# Mutating an antibody Fv against a MoaD/ThiS family protein

The target is a MoaD/ThiS family protein from a Candidatus Bathyarchaeota archaeon.

Target sequence (residues named without a prefix): MMKITIKFYGIAYDKTGNREWRQELDEKTTIKLLLEKIVTKYPALGELVYGRDKKMLDYLAISINNRDILGLNGFNTVLHDGDMVFIMPPIGGG

Starting Fv (H: heavy, L: light, each numbered sequentially): VH: DVQLVESGGGLVQPGGSRKLSCAASGFTISSNNMHWVRQAPEKGLEWVAYINKDDGTTYYADTVKGRFTISRDNPKNTLFLQMTSLRSEDTAMYYCARASYDDDEGLEVTDVWGAGTTVTVSS VL: DIQLTQSPASLAVSLGQRVTISCRASESLSDFGSNVLQWYQQKPGQPPKLLIYAASNLQSGVPARFSGSGSGTDFSLNIHPVEEDDIAMYFCQQIYKLPRTFGGGTKLEIK

Every structure and binding outcome here is a prediction from a modeled interface, and none is measured.

## Round 1: H:G106D

H:G106D brings a predicted gain over the starting design and becomes the parent. The CDR-H3 glycine offers only a backbone hydrogen bond to Arg19. Aspartate keeps it and adds a salt bridge to Arg19 and a hydrogen bond to the Gly10 backbone, which plausibly outweigh contacts lost at H:Asn33 and H:Leu107.

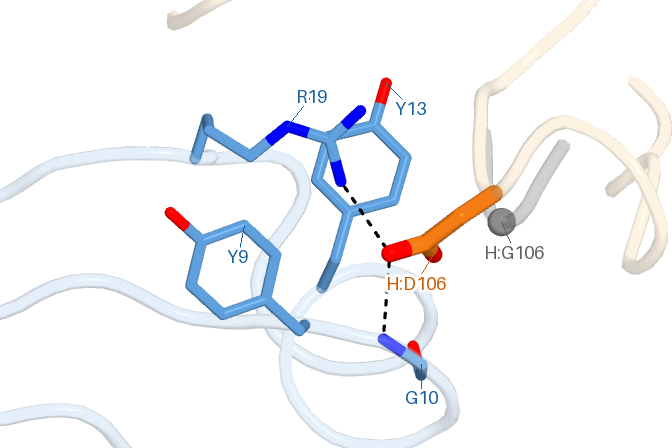
H:G106D near Gly10 and Arg19, with the old residue gray, the new one orange and target residues blue. Throughout, dashed lines are the polar contacts of just the one model drawn; only those that persist from model to model count as bonds in the text.

## Round 2: H:D106E

With H:D106E, computed binding goes down. Glutamate rests against Gly10 but loses both the hydrogen bond there and the Arg19 salt bridge. The charge is unchanged, so the extra methylene probably misplaces the carboxylate.

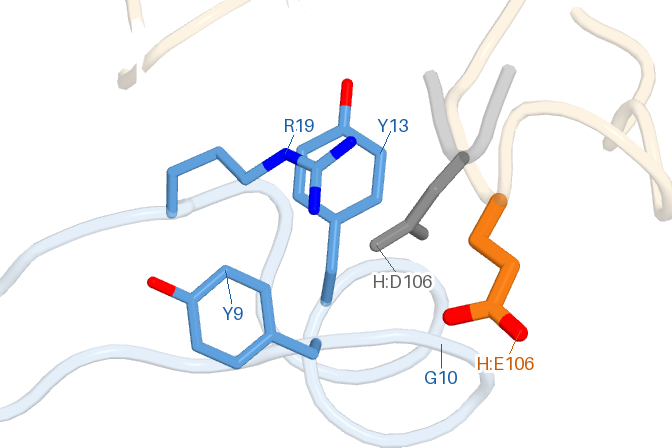
H:D106E beside target residues Gly10 and Arg19.

## Round 3: H:D106F

H:D106F is a predicted loss. The ring touches Gly10 and the backbone still bonds to Arg19, but nonpolar contact apparently cannot replace the polar interactions of aspartate, which stays in the parent.

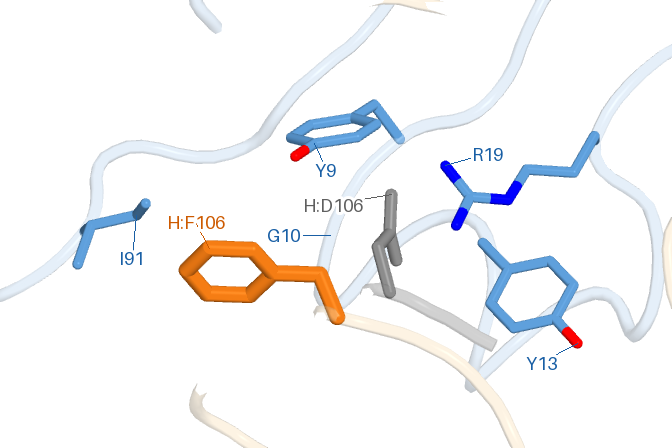
H:D106F with Gly10, Arg19 and Ile91 of the target.

## Round 4: H:Y101K

Computed binding drops sharply with H:Y101K. This CDR-H3 tyrosine lies across Gly10, Tyr13 and Asp14 and hydrogen-bonds to the Gly10 backbone. Lysine only grazes Asp14, despite their opposite charges, and the H:Asp106 salt bridge also disappears. This helical patch seems to need the broad ring.

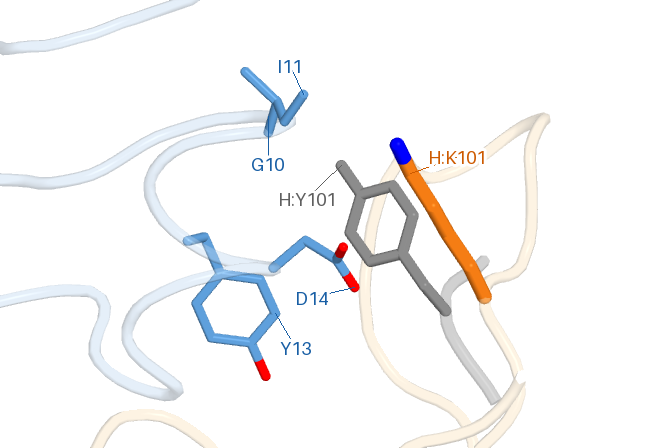
H:Y101K facing Gly10, Tyr13 and Asp14.

## Round 5: L:Y96L

L:Y96L gives a large predicted loss. In the parent, this CDR-L3 tyrosine hydrogen-bonds to Lys7 and Glu20, lies against Arg19 and Glu20, and pairs backbones with Arg19. The leucine variant cannot be placed reliably on the target, so its contacts are unknown.

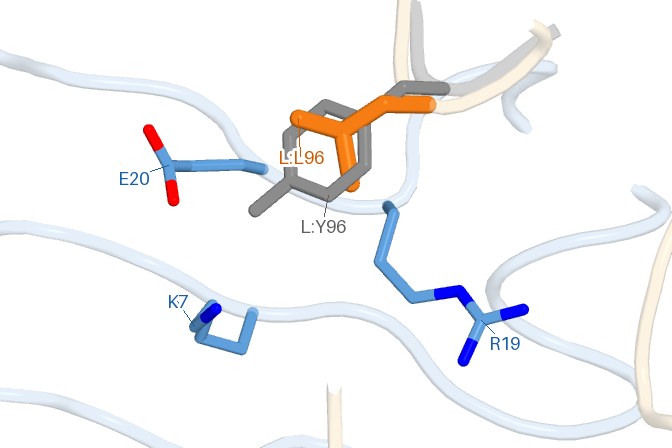
L:Y96L alongside Lys7, Arg19 and Glu20.

## Round 6: L:I95T

Computed binding goes up with L:I95T, which is carried forward. Isoleucine and threonine make the same backbone hydrogen bond from CDR-L3 to Tyr13, and neighboring L:Tyr96 actually loses its hold on Glu20. The contacts do not explain this gain.

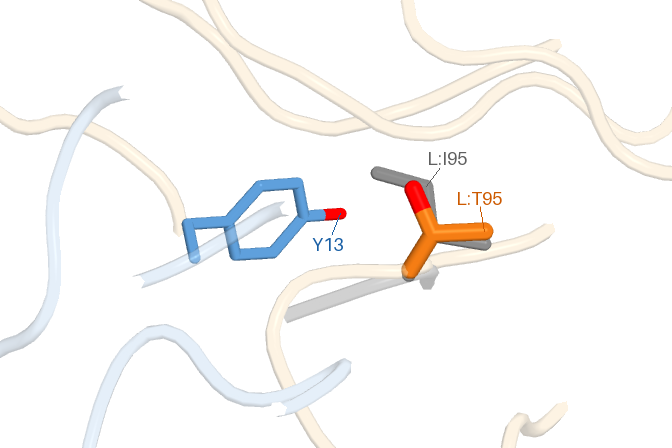
L:I95T next to the target's Tyr13.

## Round 7: H:K53Y

H:K53Y lowers computed binding. The CDR-H2 lysine forms a salt bridge with Asp14, although it sits near the positive Lys15. Tyrosine touches Asp14 and hydrogen-bonds to it, but the charge pair appears to be worth more, and lysine stays.

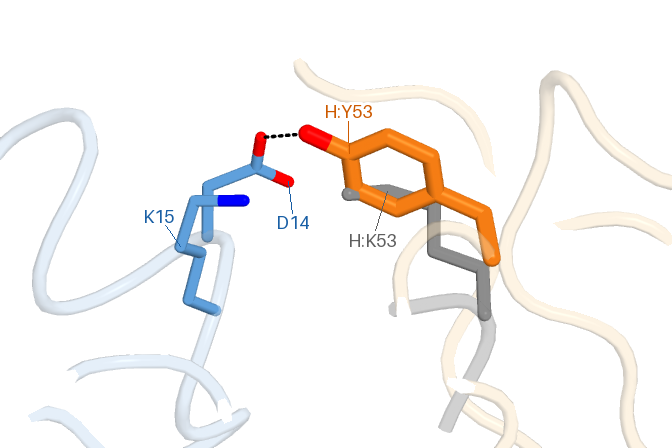
H:K53Y opposite Asp14 and Lys15.

## Round 8: L:E27D/L:Y96E

Together, L:E27D/L:Y96E produce a large predicted loss. In CDR-L1, the shorter L:Asp27 escapes the like-charged Glu20 but gives up a salt bridge to Arg22. L:Glu96 loses the Lys7 hydrogen bond and brings its own negative charge near Glu20. It gains a salt bridge to Arg19, while H:Asp106 loses its bonds to that residue. Neither mutation is tested alone, so the blame cannot be divided.

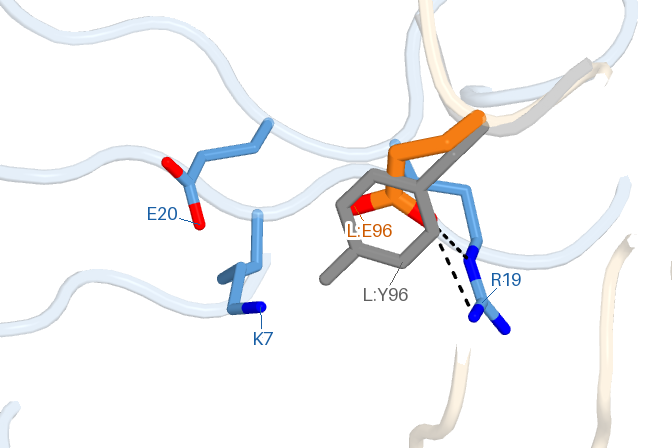
L:Y96E among Lys7, Arg19 and Glu20.

## Round 9: H:E108V

H:E108V sends computed binding far down. Like the CDR-H3 glutamate it replaces, valine sits against Tyr13 and bonds to it through the backbone, so the contacts leave the drop unexplained. A branched, nonpolar residue may suit the loop poorly.

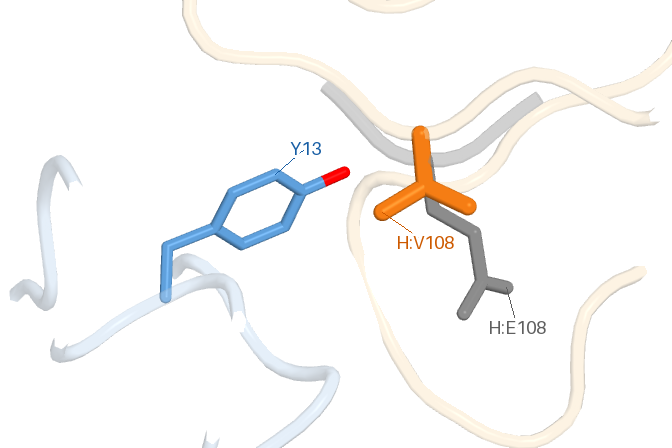
H:E108V beside the target's Tyr13.

## Round 10: L:K97V

L:K97V yields a predicted gain and joins the parent. The CDR-L3 lysine holds a positive charge near Arg22. Valine removes that charge and nestles against Glu20, while L:Leu98 picks up contact with Gly17. Relief of repulsion and closer packing may both contribute.

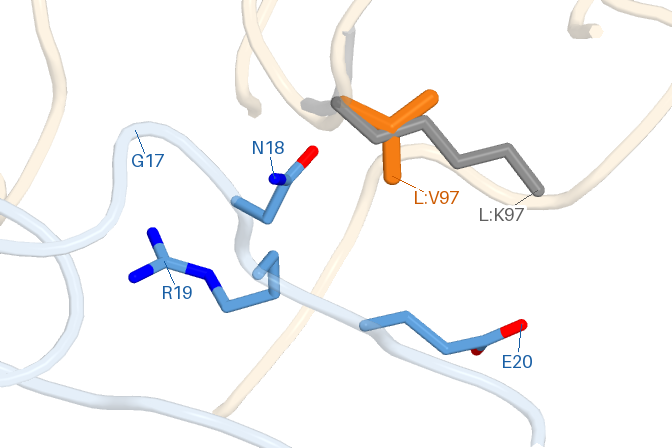
L:K97V along the stretch from Gly17 to Glu20.

## Round 11: L:D31K

A large predicted loss follows L:D31K. The CDR-L1 aspartate forms salt bridges with Lys7 and Arg19 and a hydrogen bond with Tyr9. The variant has no trustworthy bound model, but a lysine between those positive side chains would be expected to repel them.

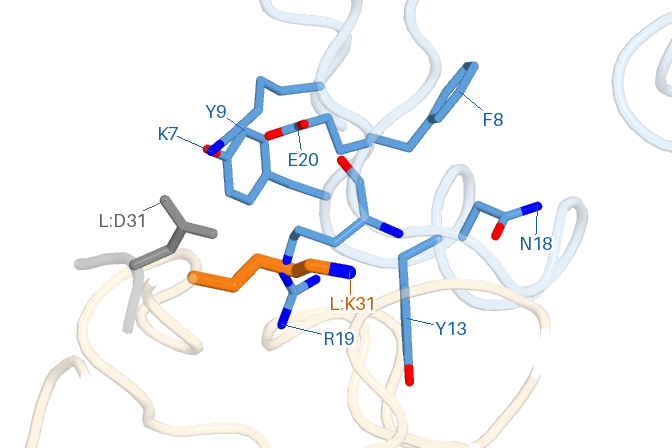
L:D31K laid onto the parent's pose, near Lys7, Tyr9 and Arg19.

## Round 12: H:E108Q

H:E108Q leaves computed binding essentially level, so the parent keeps glutamate. Glutamine preserves the Tyr13 contacts and adds a hydrogen bond to the Asp14 backbone. Set beside the valine result, this suggests that length or polarity matters more here than charge.

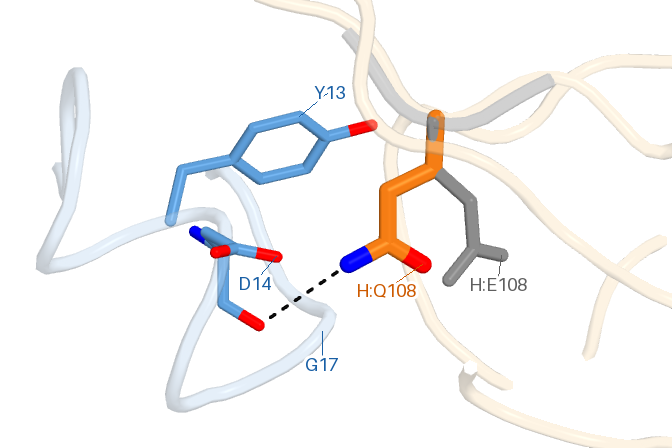
H:E108Q with Tyr13, Asp14 and Gly17.

## Round 13: L:Y96L

On the current parent, L:Y96L again causes a large predicted loss. This time the model is interpretable: leucine retains the packing and backbone pairing with Arg19 but cannot hydrogen-bond to Lys7, and L:Phe32 loses touch with Phe86. Tyrosine's reach and hydroxyl probably supply what leucine lacks.

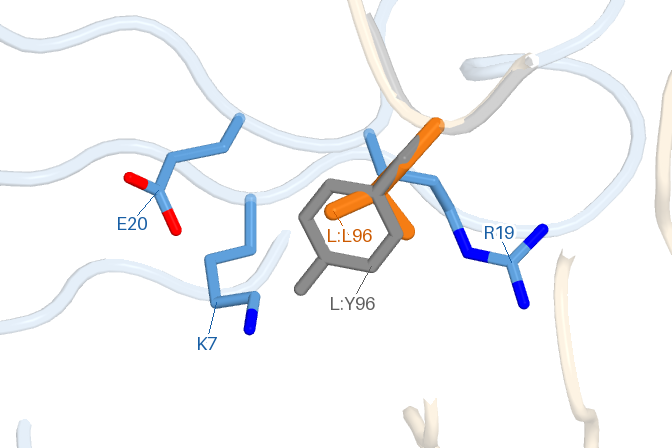
L:Y96L shown with Lys7, Arg19 and Glu20.

## Round 14: H:D106Q

Computed binding goes down with H:D106Q. Like glutamate and phenylalanine, glutamine touches Gly10 but forfeits the hydrogen bond to it and the Arg19 salt bridge. The shared pattern points to a site fitted to a short carboxylate.

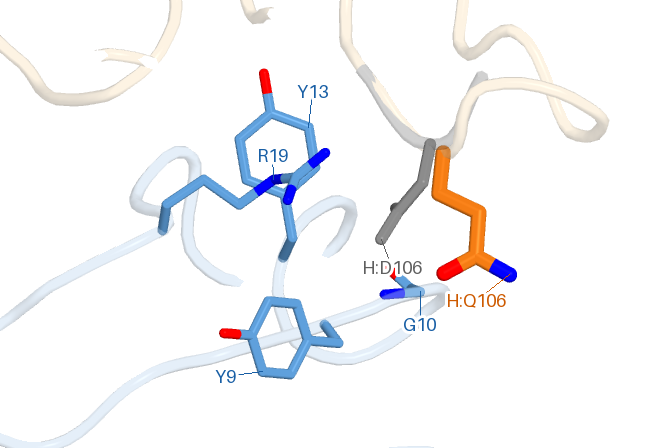
H:D106Q near Tyr9, Gly10 and Arg19.

## Round 15: L:D31I

L:D31I cuts computed binding steeply. Isoleucine still leans on Arg19, but the salt bridges and Tyr9 contacts vanish, as does the bond from L:Tyr96 to Lys7. Removing the carboxylate seems costly even without reversing the charge.

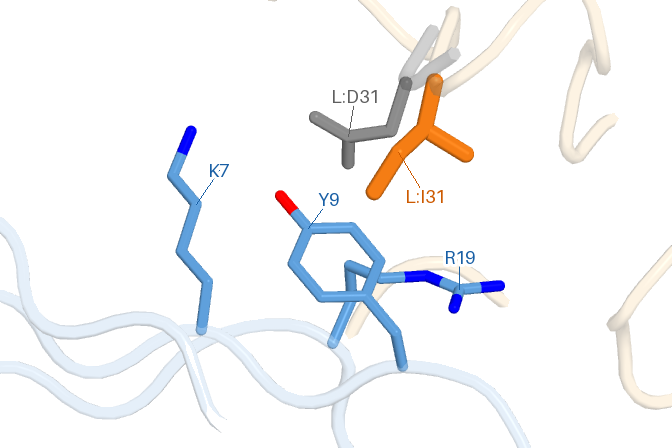
L:D31I facing Lys7, Tyr9 and Arg19.

## Round 16: H:N52D

For H:N52D, the predicted loss is large. The CDR-H2 asparagine hydrogen-bonds to the Lys15 backbone, and the variant finds no dependable placement. Aspartate has nearly the same shape but lacks the amide donor, which may be what that backbone needs.

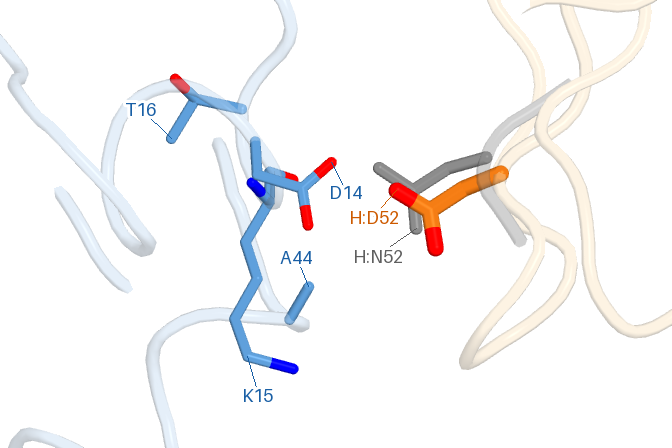
H:N52D laid onto the parent's pose, near Asp14, Lys15 and Ala44.

## Round 17: L:D31Y

Computed binding falls a long way with L:D31Y. The ring maintains contact with Tyr9 and Arg19, yet aspartate's salt bridges and hydrogen bond are gone, and L:Tyr96 again releases Lys7. As with isoleucine, packing looks like a poor substitute for negative charge.

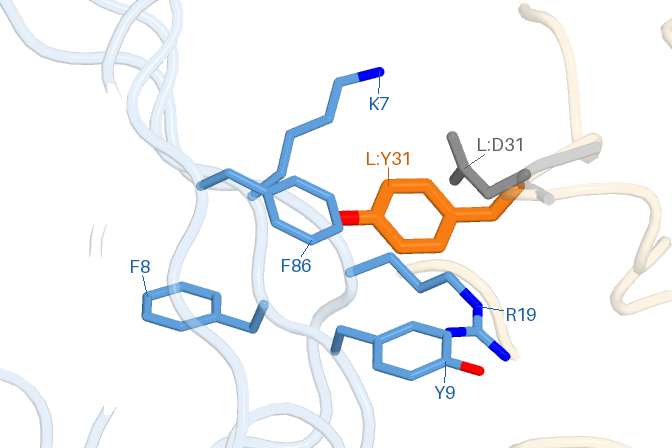
L:D31Y among Lys7, Tyr9, Arg19 and Phe86.

## Round 18: H:D54Y/H:D103E

H:D54Y/H:D103E gives a predicted gain, and both mutations are kept. In CDR-H2, H:Asp54 forms a salt bridge with Lys15 but sits close to the negative Asp14. Tyrosine instead covers Ile11, Asp14 and Lys15 and hydrogen-bonds to Asp14. Elsewhere, H:Asn33 gains a bond to Asp14 and L:Asp31 loses its Arg19 salt bridge. Neither H:Asp103 nor H:Glu103 contacts the target consistently. The new contacts center on position 54, but no variant separates the two mutations, so the gain belongs to the pair.

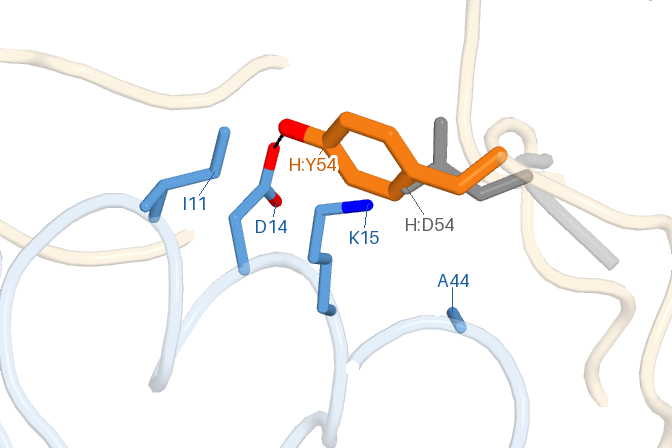
H:D54Y against Ile11, Asp14 and Lys15.

## The final design: H:D54Y/H:D103E/H:G106D/L:I95T/L:K97V

The round 18 design is the best overall, with a confidently modeled interface and a large predicted gain over the start.

Final sequence: VH: DVQLVESGGGLVQPGGSRKLSCAASGFTISSNNMHWVRQAPEKGLEWVAYINKYDGTTYYADTVKGRFTISRDNPKNTLFLQMTSLRSEDTAMYYCARASYDEDEDLEVTDVWGAGTTVTVSS VL: DIQLTQSPASLAVSLGQRVTISCRASESLSDFGSNVLQWYQQKPGQPPKLLIYAASNLQSGVPARFSGSGSGTDFSLNIHPVEEDDIAMYFCQQTYVLPRTFGGGTKLEIK

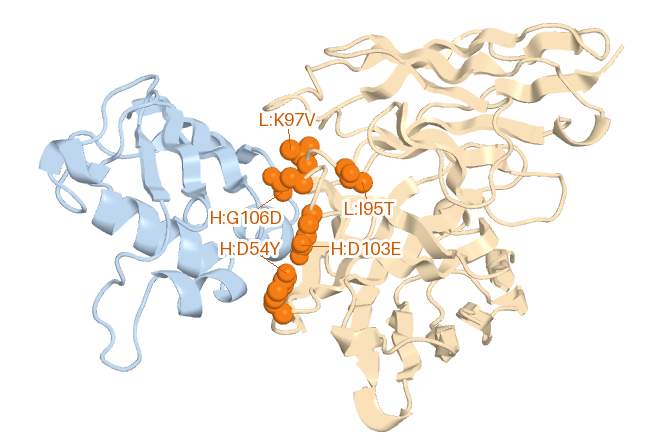
The whole final complex, with the target pale blue, the binder pale orange and side chains that differ from the start as orange spheres.

## What this target wants from a binder

Around Lys7 and Arg19, the predictions favor precisely placed polar groups: aspartate at L:31 and H:106, and tyrosine at L:96 to reach Lys7. Negative charge alone seems insufficient, since even glutamate at H:106 lowers computed binding. Near Glu20 and Arg22, valine is preferred to lysine at L:97.

From Gly10 to Lys15, the models favor aromatic cover with polar partners: tyrosine at H:101, asparagine at H:52, lysine at H:53, and glutamate or glutamine at H:108. Tyrosine at H:54 is favored in combination with glutamate at H:103. Threonine is preferred at L:95, for reasons the contacts do not reveal.

The changes to avoid most, by these predictions, are removing the L:31 carboxylate, replacing the tyrosine at L:96 or H:101, turning the H:52 amide into an acid, and putting valine at H:108.